Biochemist: The target is a glutaredoxin domain-containing protein from Stentor coeruleus, with this sequence: MGCQYSGYNNNDEIQTNISEPLIDIIKCQFEEYKVLVYSKSDCEDSQKVKQIFRQNDITFEYFEVDNMNEGPQLLVILQKITSRKNPPFVFIKGKFYGSSKEVKNGFASGELSKALLN

The starting nanobody, numbered sequentially along its chain, is: QVQLQESGGGLEQPGGSLRLSCATSGVFSNFLAIGWYRQAPGKQRELVATFNDGGRINYADFVEGRFTISRDNAKNTVYLQMNGLRPEDTAVYYCHADKFKEGTLELEDYWGQGTQVTVSS

Co-folded model of the target and the binder:
């Protein structure tokens, strides 16, 4: 996976950064994937989002935070980015779009299609 | 629109103590980092102590165990207990927080007005 940051050397004295390797990984993922879902494997809402995207031929990538080595820390960072407690966290072009409710509503209204085009 | 307000500065003797407080208007859990910087006359602003992600604490080397950062999540307040004060600790102390601009990885920085700490020689 091209966005794993395994070689970070923290000899620098930059004391204000908090999970630089994880934040750098998320930045890389935002650049790599136009539609990105952070999900949990047993989460019904996460599966609804994936199903909407698959049924509508929307290309996306997902990462299951409960199956990742640093998943709990990643979840905390995602919660701080989005101000939401629970997956799914859907990002389009590096900007938080919403969770399952927003995806379902955006699909029904056509606003999701507009977000994907530009 | 996070507002930070420091208090607790003042004049002390070498070896004395002060406790600084920083009250925040925002939800404390939304900060990526929160802590203290200081700026002495003619010097660059420098980190003193901070809470980072997951509650990890970092201290600048010059603190040498003399200062302790703490927080009260119910009051959305962060503290700096300053013991063993030295004349070189004389500076304006600033509360600083950063957070993500909602929905993105862009960082927004918030600074208080500062509180003067003066340690006589």
């Amino acid at each position: 996976m091209g966005c794993q940051y395994s070689g970070y050397n923290n000899n620098d004295e930059i004391q204000t950064n908090i999970s630089e390797p994880l934040i750098d990984i998320i930045k890389c993922q935002f650049e790599e994937y136009k539609v990105l879902v952070y999900s949990k494997s047993d989460c019904e809402d996460s599966q609804k989002v994936k199903q909407i995207f698959r049924q509508n031929d929307i290309t996306f990538e997902y990462f299951e935070v409960d199956n990742m080595n640093e998943g709990p820390q990643l979840l905390v960072i995602l919660q701080k980015i989005t101000s939401r407690k629970n997956p799914p966290f859907v990002f389009i072009k590096g900007k938080f779009y919403g969770s399952s409710k927003e995806v379902k509503n955006g699909f029904a209204s056509g606003e999701l299609s507009k977000a994907l085009l530009n | 629109q996070v507002q930070l307000q420091e208090s607790g500065g003042g004049l002390e003797q070498p070896g004395g103590s002060l406790r600084l407080s920083c009250a925040t208007s925002g939800v404390f859990s939304n900060f990526l980092a929160i802590g203290w910087y200081r700026q002495a006359p003619g010097k660059q602003r420098e980190l003193v102590a901070t809470f980072n992600d997951g509650g990890r604490i970092n201290y600048a080397d010059f603190v040498e165990g003399r200062f302790t950062i703490s927080r009260d999540n119910a009051k959305n307040t962060v503290y700096l207990q300053m013991n063993g004060l030295r004349p070189e600790d004389t500076a304006v102390y600033y509360c600083h927080a950063d957070k993500f601009k909602e929905g993105t990885l862009e960082l927004e920085d918030y600074w208080g007005q500062g509180t003067q700490v003066t340690v006589s020689s």

Structural biologist: The structures and binding effects here are model predictions, so experiments might show something different.

Biochemist: What does D53E do in the nanobody's CDR2?

Structural biologist: Predicted affinity is essentially unchanged. D53 lies against target I18 and hydrogen-bonds to target S19, while the longer glutamate finds no lasting partner. Those contacts seem dispensable here, and the starting design remains the reference.

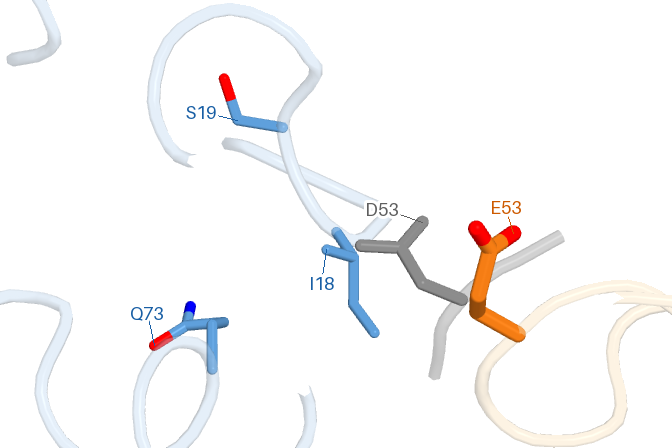
D53E near target I18, S19 and Q73, with the old side chain gray, the new one orange and target residues blue. In every panel, a dashed line is a polar contact in that particular model; the text follows the consensus of the predictions, so the two can differ.

Biochemist: And N58Q, also in CDR2?

Structural biologist: It is predicted to be tolerated, without benefit. N58 only grazes target Q15, and glutamine, a longer amide, makes no consistent contact. The nanobody shifts, and its D53 leaves target I18. The reference keeps asparagine.

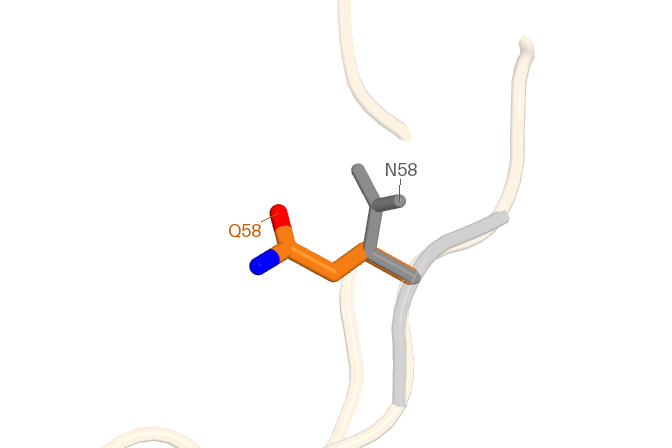
N58Q, with the old binder laid onto the new pose and no target residue close enough to draw.

Biochemist: What happens with G103H in CDR3?

Structural biologist: Computed binding stays about level, so glycine remains. G103 forms backbone-to-backbone hydrogen bonds with target I81 and F96, whereas histidine merely brushes I81. The nanobody repositions: its Y37 hydrogen-bonds to the target's T16 backbone, its D98 to target N17, and its D53 trades target I18 for Q73. These new contacts may offset the losses.

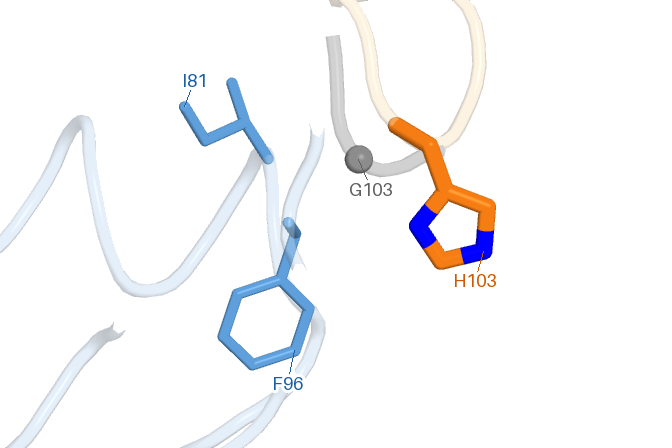
G103H beside target I81 and F96.

Biochemist: How does L107R fare, further along CDR3?

Structural biologist: Predicted affinity increases. Leucine has no stable contact with the target, but the long, positively charged arginine forms a salt bridge with target E20, which probably explains the gain. Nanobody D53 also settles against target N17 and hydrogen-bonds to the I18 backbone. This mutant becomes the reference.

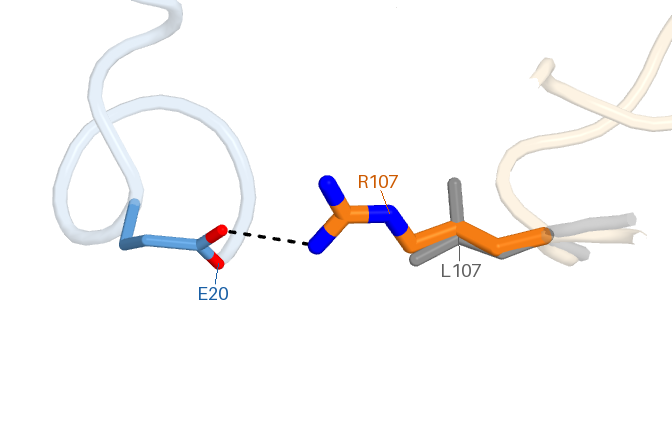
L107R with target E20.

Biochemist: With R107 in place, what about F100V in CDR3?

Structural biologist: Predicted binding is much weaker. F100 rests against target I23, I77, K80 and I81, a largely hydrophobic helical surface. With valine there is no reliable pose, so I can't describe its contacts, but it is probably too short to cover that surface. Phenylalanine stays.

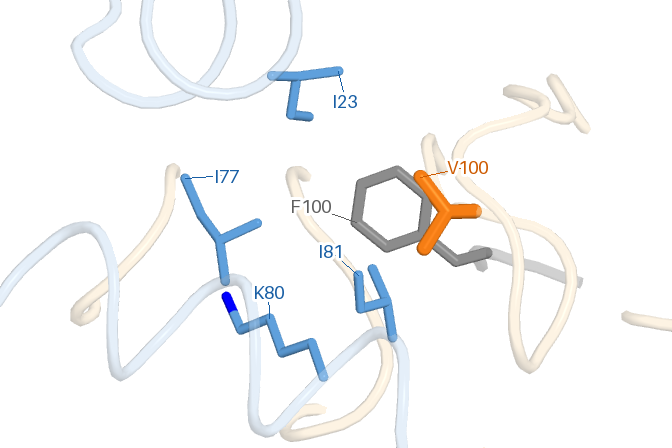
F100V among target I23, I77, K80 and I81.

Biochemist: What does G103F give?

Structural biologist: Computed binding goes down, and the substitution is dropped. No trustworthy pose emerges to show what becomes of glycine's hydrogen bonds to target I81 and F96. A ring may be awkward so near the target's backbone, though bulk alone can't be the explanation, since histidine is tolerated in a shifted pose on the starting design.

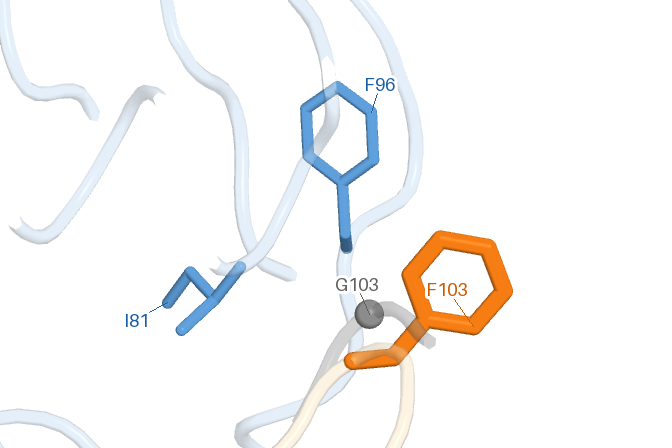
G103F next to target I81 and F96.

Biochemist: And N30F, over in CDR1?

Structural biologist: That is predicted to be advantageous, and it joins R107 in the reference. Asparagine only skims target K80 and S83, while phenylalanine lies against Q79 and S83, where a helix gives way to a loop. Its broad ring plausibly buries more surface, even beside polar residues. Elsewhere, nanobody A33 meets target I14, D53 meets target T16, and K99 hydrogen-bonds to target S83, although nanobody F100 loses target I77.

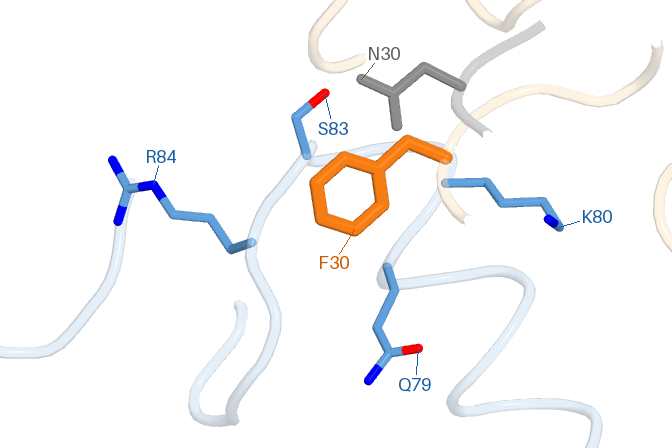
N30F near target Q79, K80, S83 and R84.

Biochemist: What is the effect of G103R?

Structural biologist: Predicted affinity decreases sharply, so glycine is kept. Arginine preserves both backbone hydrogen bonds and adds packing against target K95 and F96, while the nanobody's D53 loses target T16 and its K99 loses target S83. These contacts don't readily explain so large a drop. Positive charge beside K95 might contribute, but that is a guess.

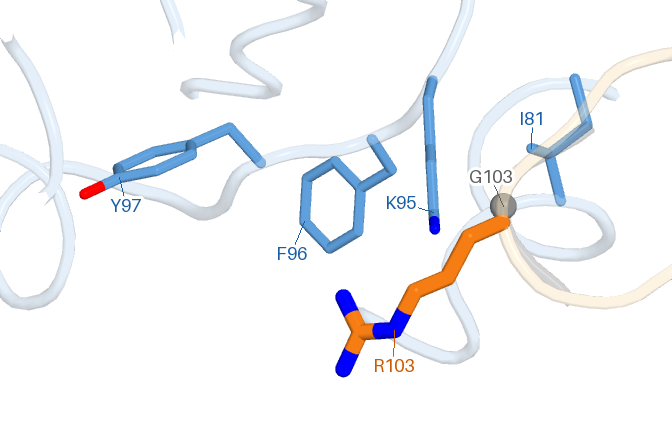
G103R alongside target I81, K95, F96 and Y97.

Biochemist: How about F100L?

Structural biologist: It is predicted to be severely damaging and is not kept. The reference's F100 contacts target I23, K80 and I81, but the leucine mutant cannot be placed with confidence. Taken with valine, this suggests that hydrophobicity alone is insufficient, and that the site favors the size and flat shape of the ring.

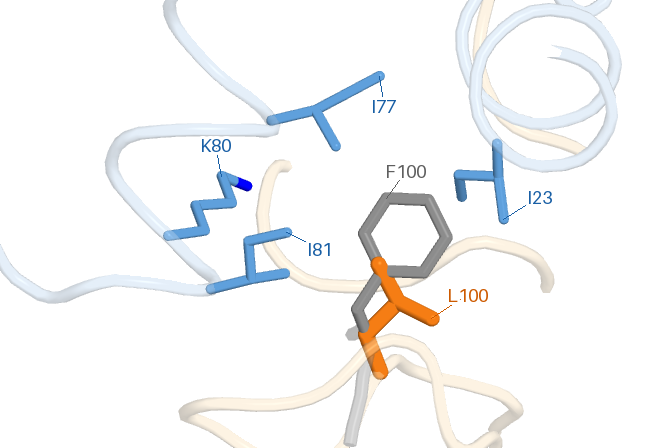
F100L among target I23, I77, K80 and I81.

Biochemist: What comes of E102L in CDR3?

Structural biologist: Computed binding hardly moves. Glutamate makes only glancing contact with target I81 and T82, and leucine rests on T82. Removing the charge and adding that small nonpolar contact apparently count for little, so the reference retains E102.

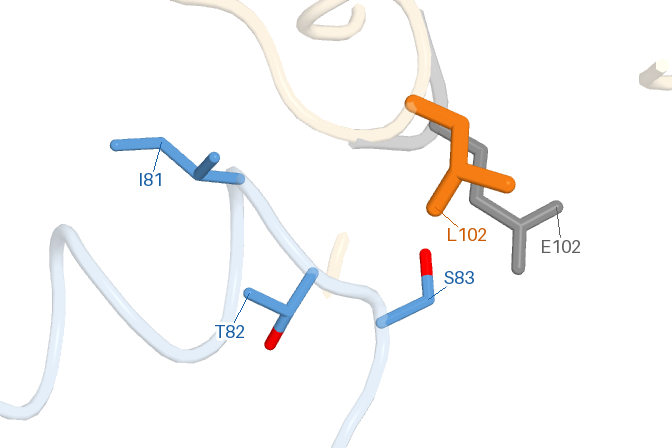
E102L near target I81, T82 and S83.

Biochemist: And D98F, at the start of CDR3?

Structural biologist: Predicted binding is stronger. Aspartate has no persistent partner on the target, whereas phenylalanine lies against I14 and T16 in the target's N-terminal loop. Covering those side chains with a nonpolar ring is a likely source of the gain. Nanobody R107 also picks up target Y8, while the contacts of nanobody A33, D53 and K99 with target I14, T16 and S83, respectively, disappear. The reference now carries F30, F98 and R107.

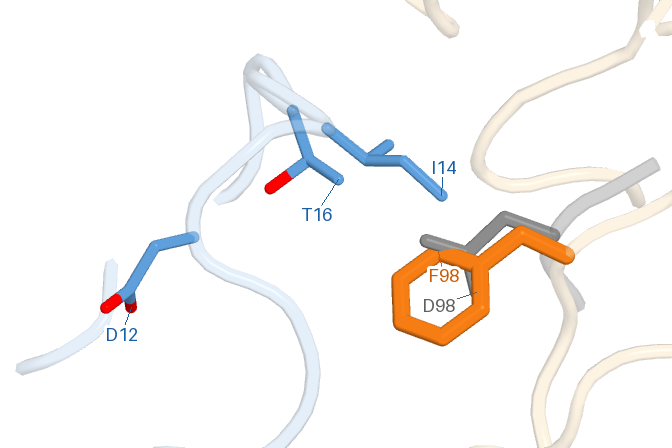
D98F beside target D12, I14 and T16.

Biochemist: What does F31Y do in CDR1?

Structural biologist: It leaves predicted affinity about where it is. Both residues hydrogen-bond to target K80 through their own backbone, so the added hydroxyl has no evident job. Nanobody D53 regains target T16, and nanobody R107 comes near the like-charged target K27. F31 stays.

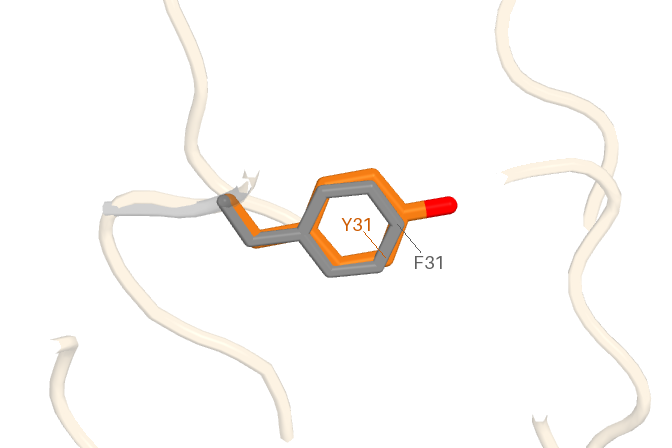
F31Y, with no target residue close enough to draw.

Biochemist: Back in CDR2, what about D53S?

Structural biologist: Computed binding goes down, so aspartate is retained. In this reference, D53 hydrogen-bonds to the target's N17 backbone and lies against N17 and K80. Serine bonds to the target's T16 backbone instead, nanobody L32 gains T16, and R107 loses target Y8. Since glutamate is tolerated on the starting design, a negative charge near K80 may be what helps, though the contacts show no salt bridge.

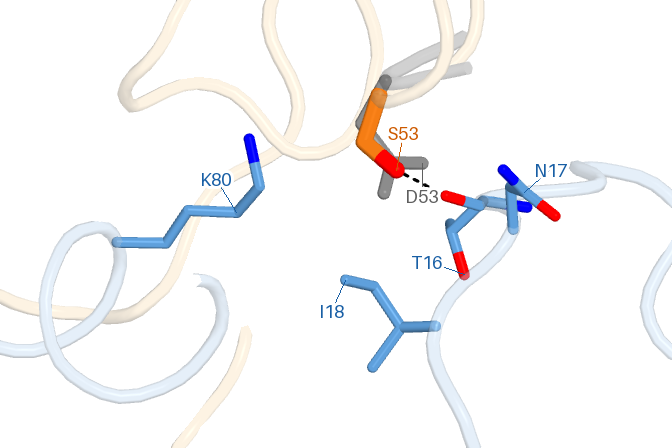
D53S near target T16, N17, I18 and K80.

Biochemist: How does E102G turn out?

Structural biologist: The prediction shows no real change in binding. A faint contact with target I81 gives way to an equally faint one with K95. Nanobody T104 also meets K95, and nanobody K99 recovers its hydrogen bond to target S83. With leucine and glycine both tolerated, this side chain appears to matter little, and E102 remains.

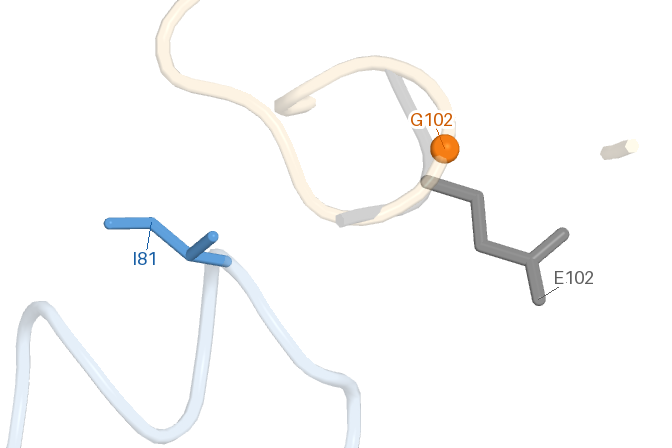
E102G next to target I81.

Biochemist: And K99L in CDR3?

Structural biologist: It is predicted to be neutral. Lysine only brushes target S83 in the reference, and leucine has no regular contact, while nanobody D53 picks up target T16. There seems to be little to lose here, and the reference keeps lysine.

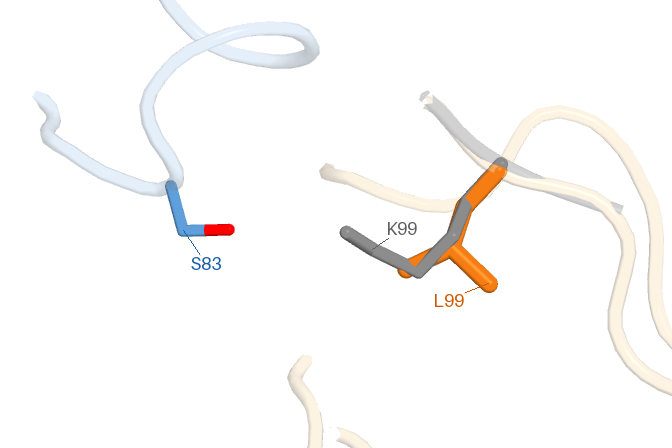
K99L near target S83.

Biochemist: What happens with F30H in the nanobody's CDR1?

Structural biologist: Predicted affinity decreases greatly, so phenylalanine stays. It lies across target Q79, S83 and R84, whereas histidine holds no contact. Nanobody F31 also loses its backbone hydrogen bond to target K80, and R107 loses target Y8. Histidine and asparagine are both smaller and more polar than phenylalanine, which suggests that this site prefers a large nonpolar face.

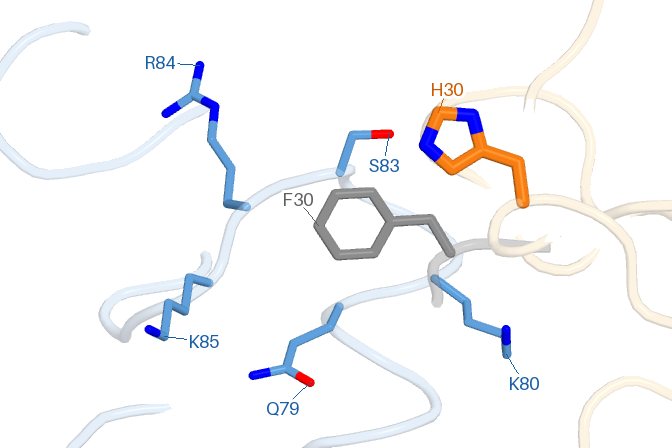
F30H among target Q79, K80, S83, R84 and K85.

Biochemist: Which design is best overall?

Structural biologist: The one carrying N30F, D98F and L107R. Its predicted binding is much stronger than the starting nanobody's, although confidence in the modelled interface is only moderate. Its sequence is: QVQLQESGGGLEQPGGSLRLSCATSGVFSFFLAIGWYRQAPGKQRELVATFNDGGRINYADFVEGRFTISRDNAKNTVYLQMNGLRPEDTAVYYCHAFKFKEGTLEREDYWGQGTQVTVSS

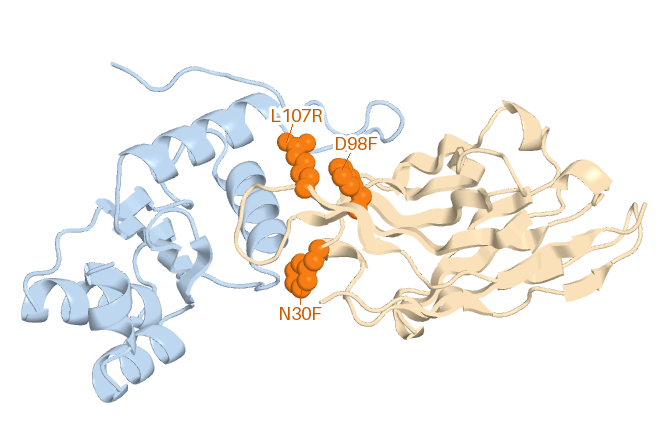
The final complex, with the target pale blue, the binder pale orange and the side chains that differ from the start as orange spheres.

Biochemist: So what does this target want from a binder?

Structural biologist: The predictions favor phenylalanine at three nanobody positions: F100 against target I23, K80 and I81, F30 across target Q79, S83 and R84, and F98 on target I14 and T16. They also favor a positive side chain at 107 to pair with target E20, and aspartate over serine at 53. Each gain arises where the original side chain makes little or no contact.

Nanobody L105 covers target I23, I26, K27, F30 and I81, and L32 rests on target I18. Nanobody S29 and F31 hydrogen-bond through their backbones to target K80, and N52 bonds to the target's Q15 backbone. Of these, only F31 is varied, so their importance is inferred from the modelled structure.

At nanobody position 103, which pairs with the backbone of target I81 and F96, nothing tried improves on glycine. The predictions argue against phenylalanine or arginine there, valine or leucine at 100, and histidine at 30. Positions 31, 58, 99 and 102 tolerate the substitutions tried, with no predicted gain.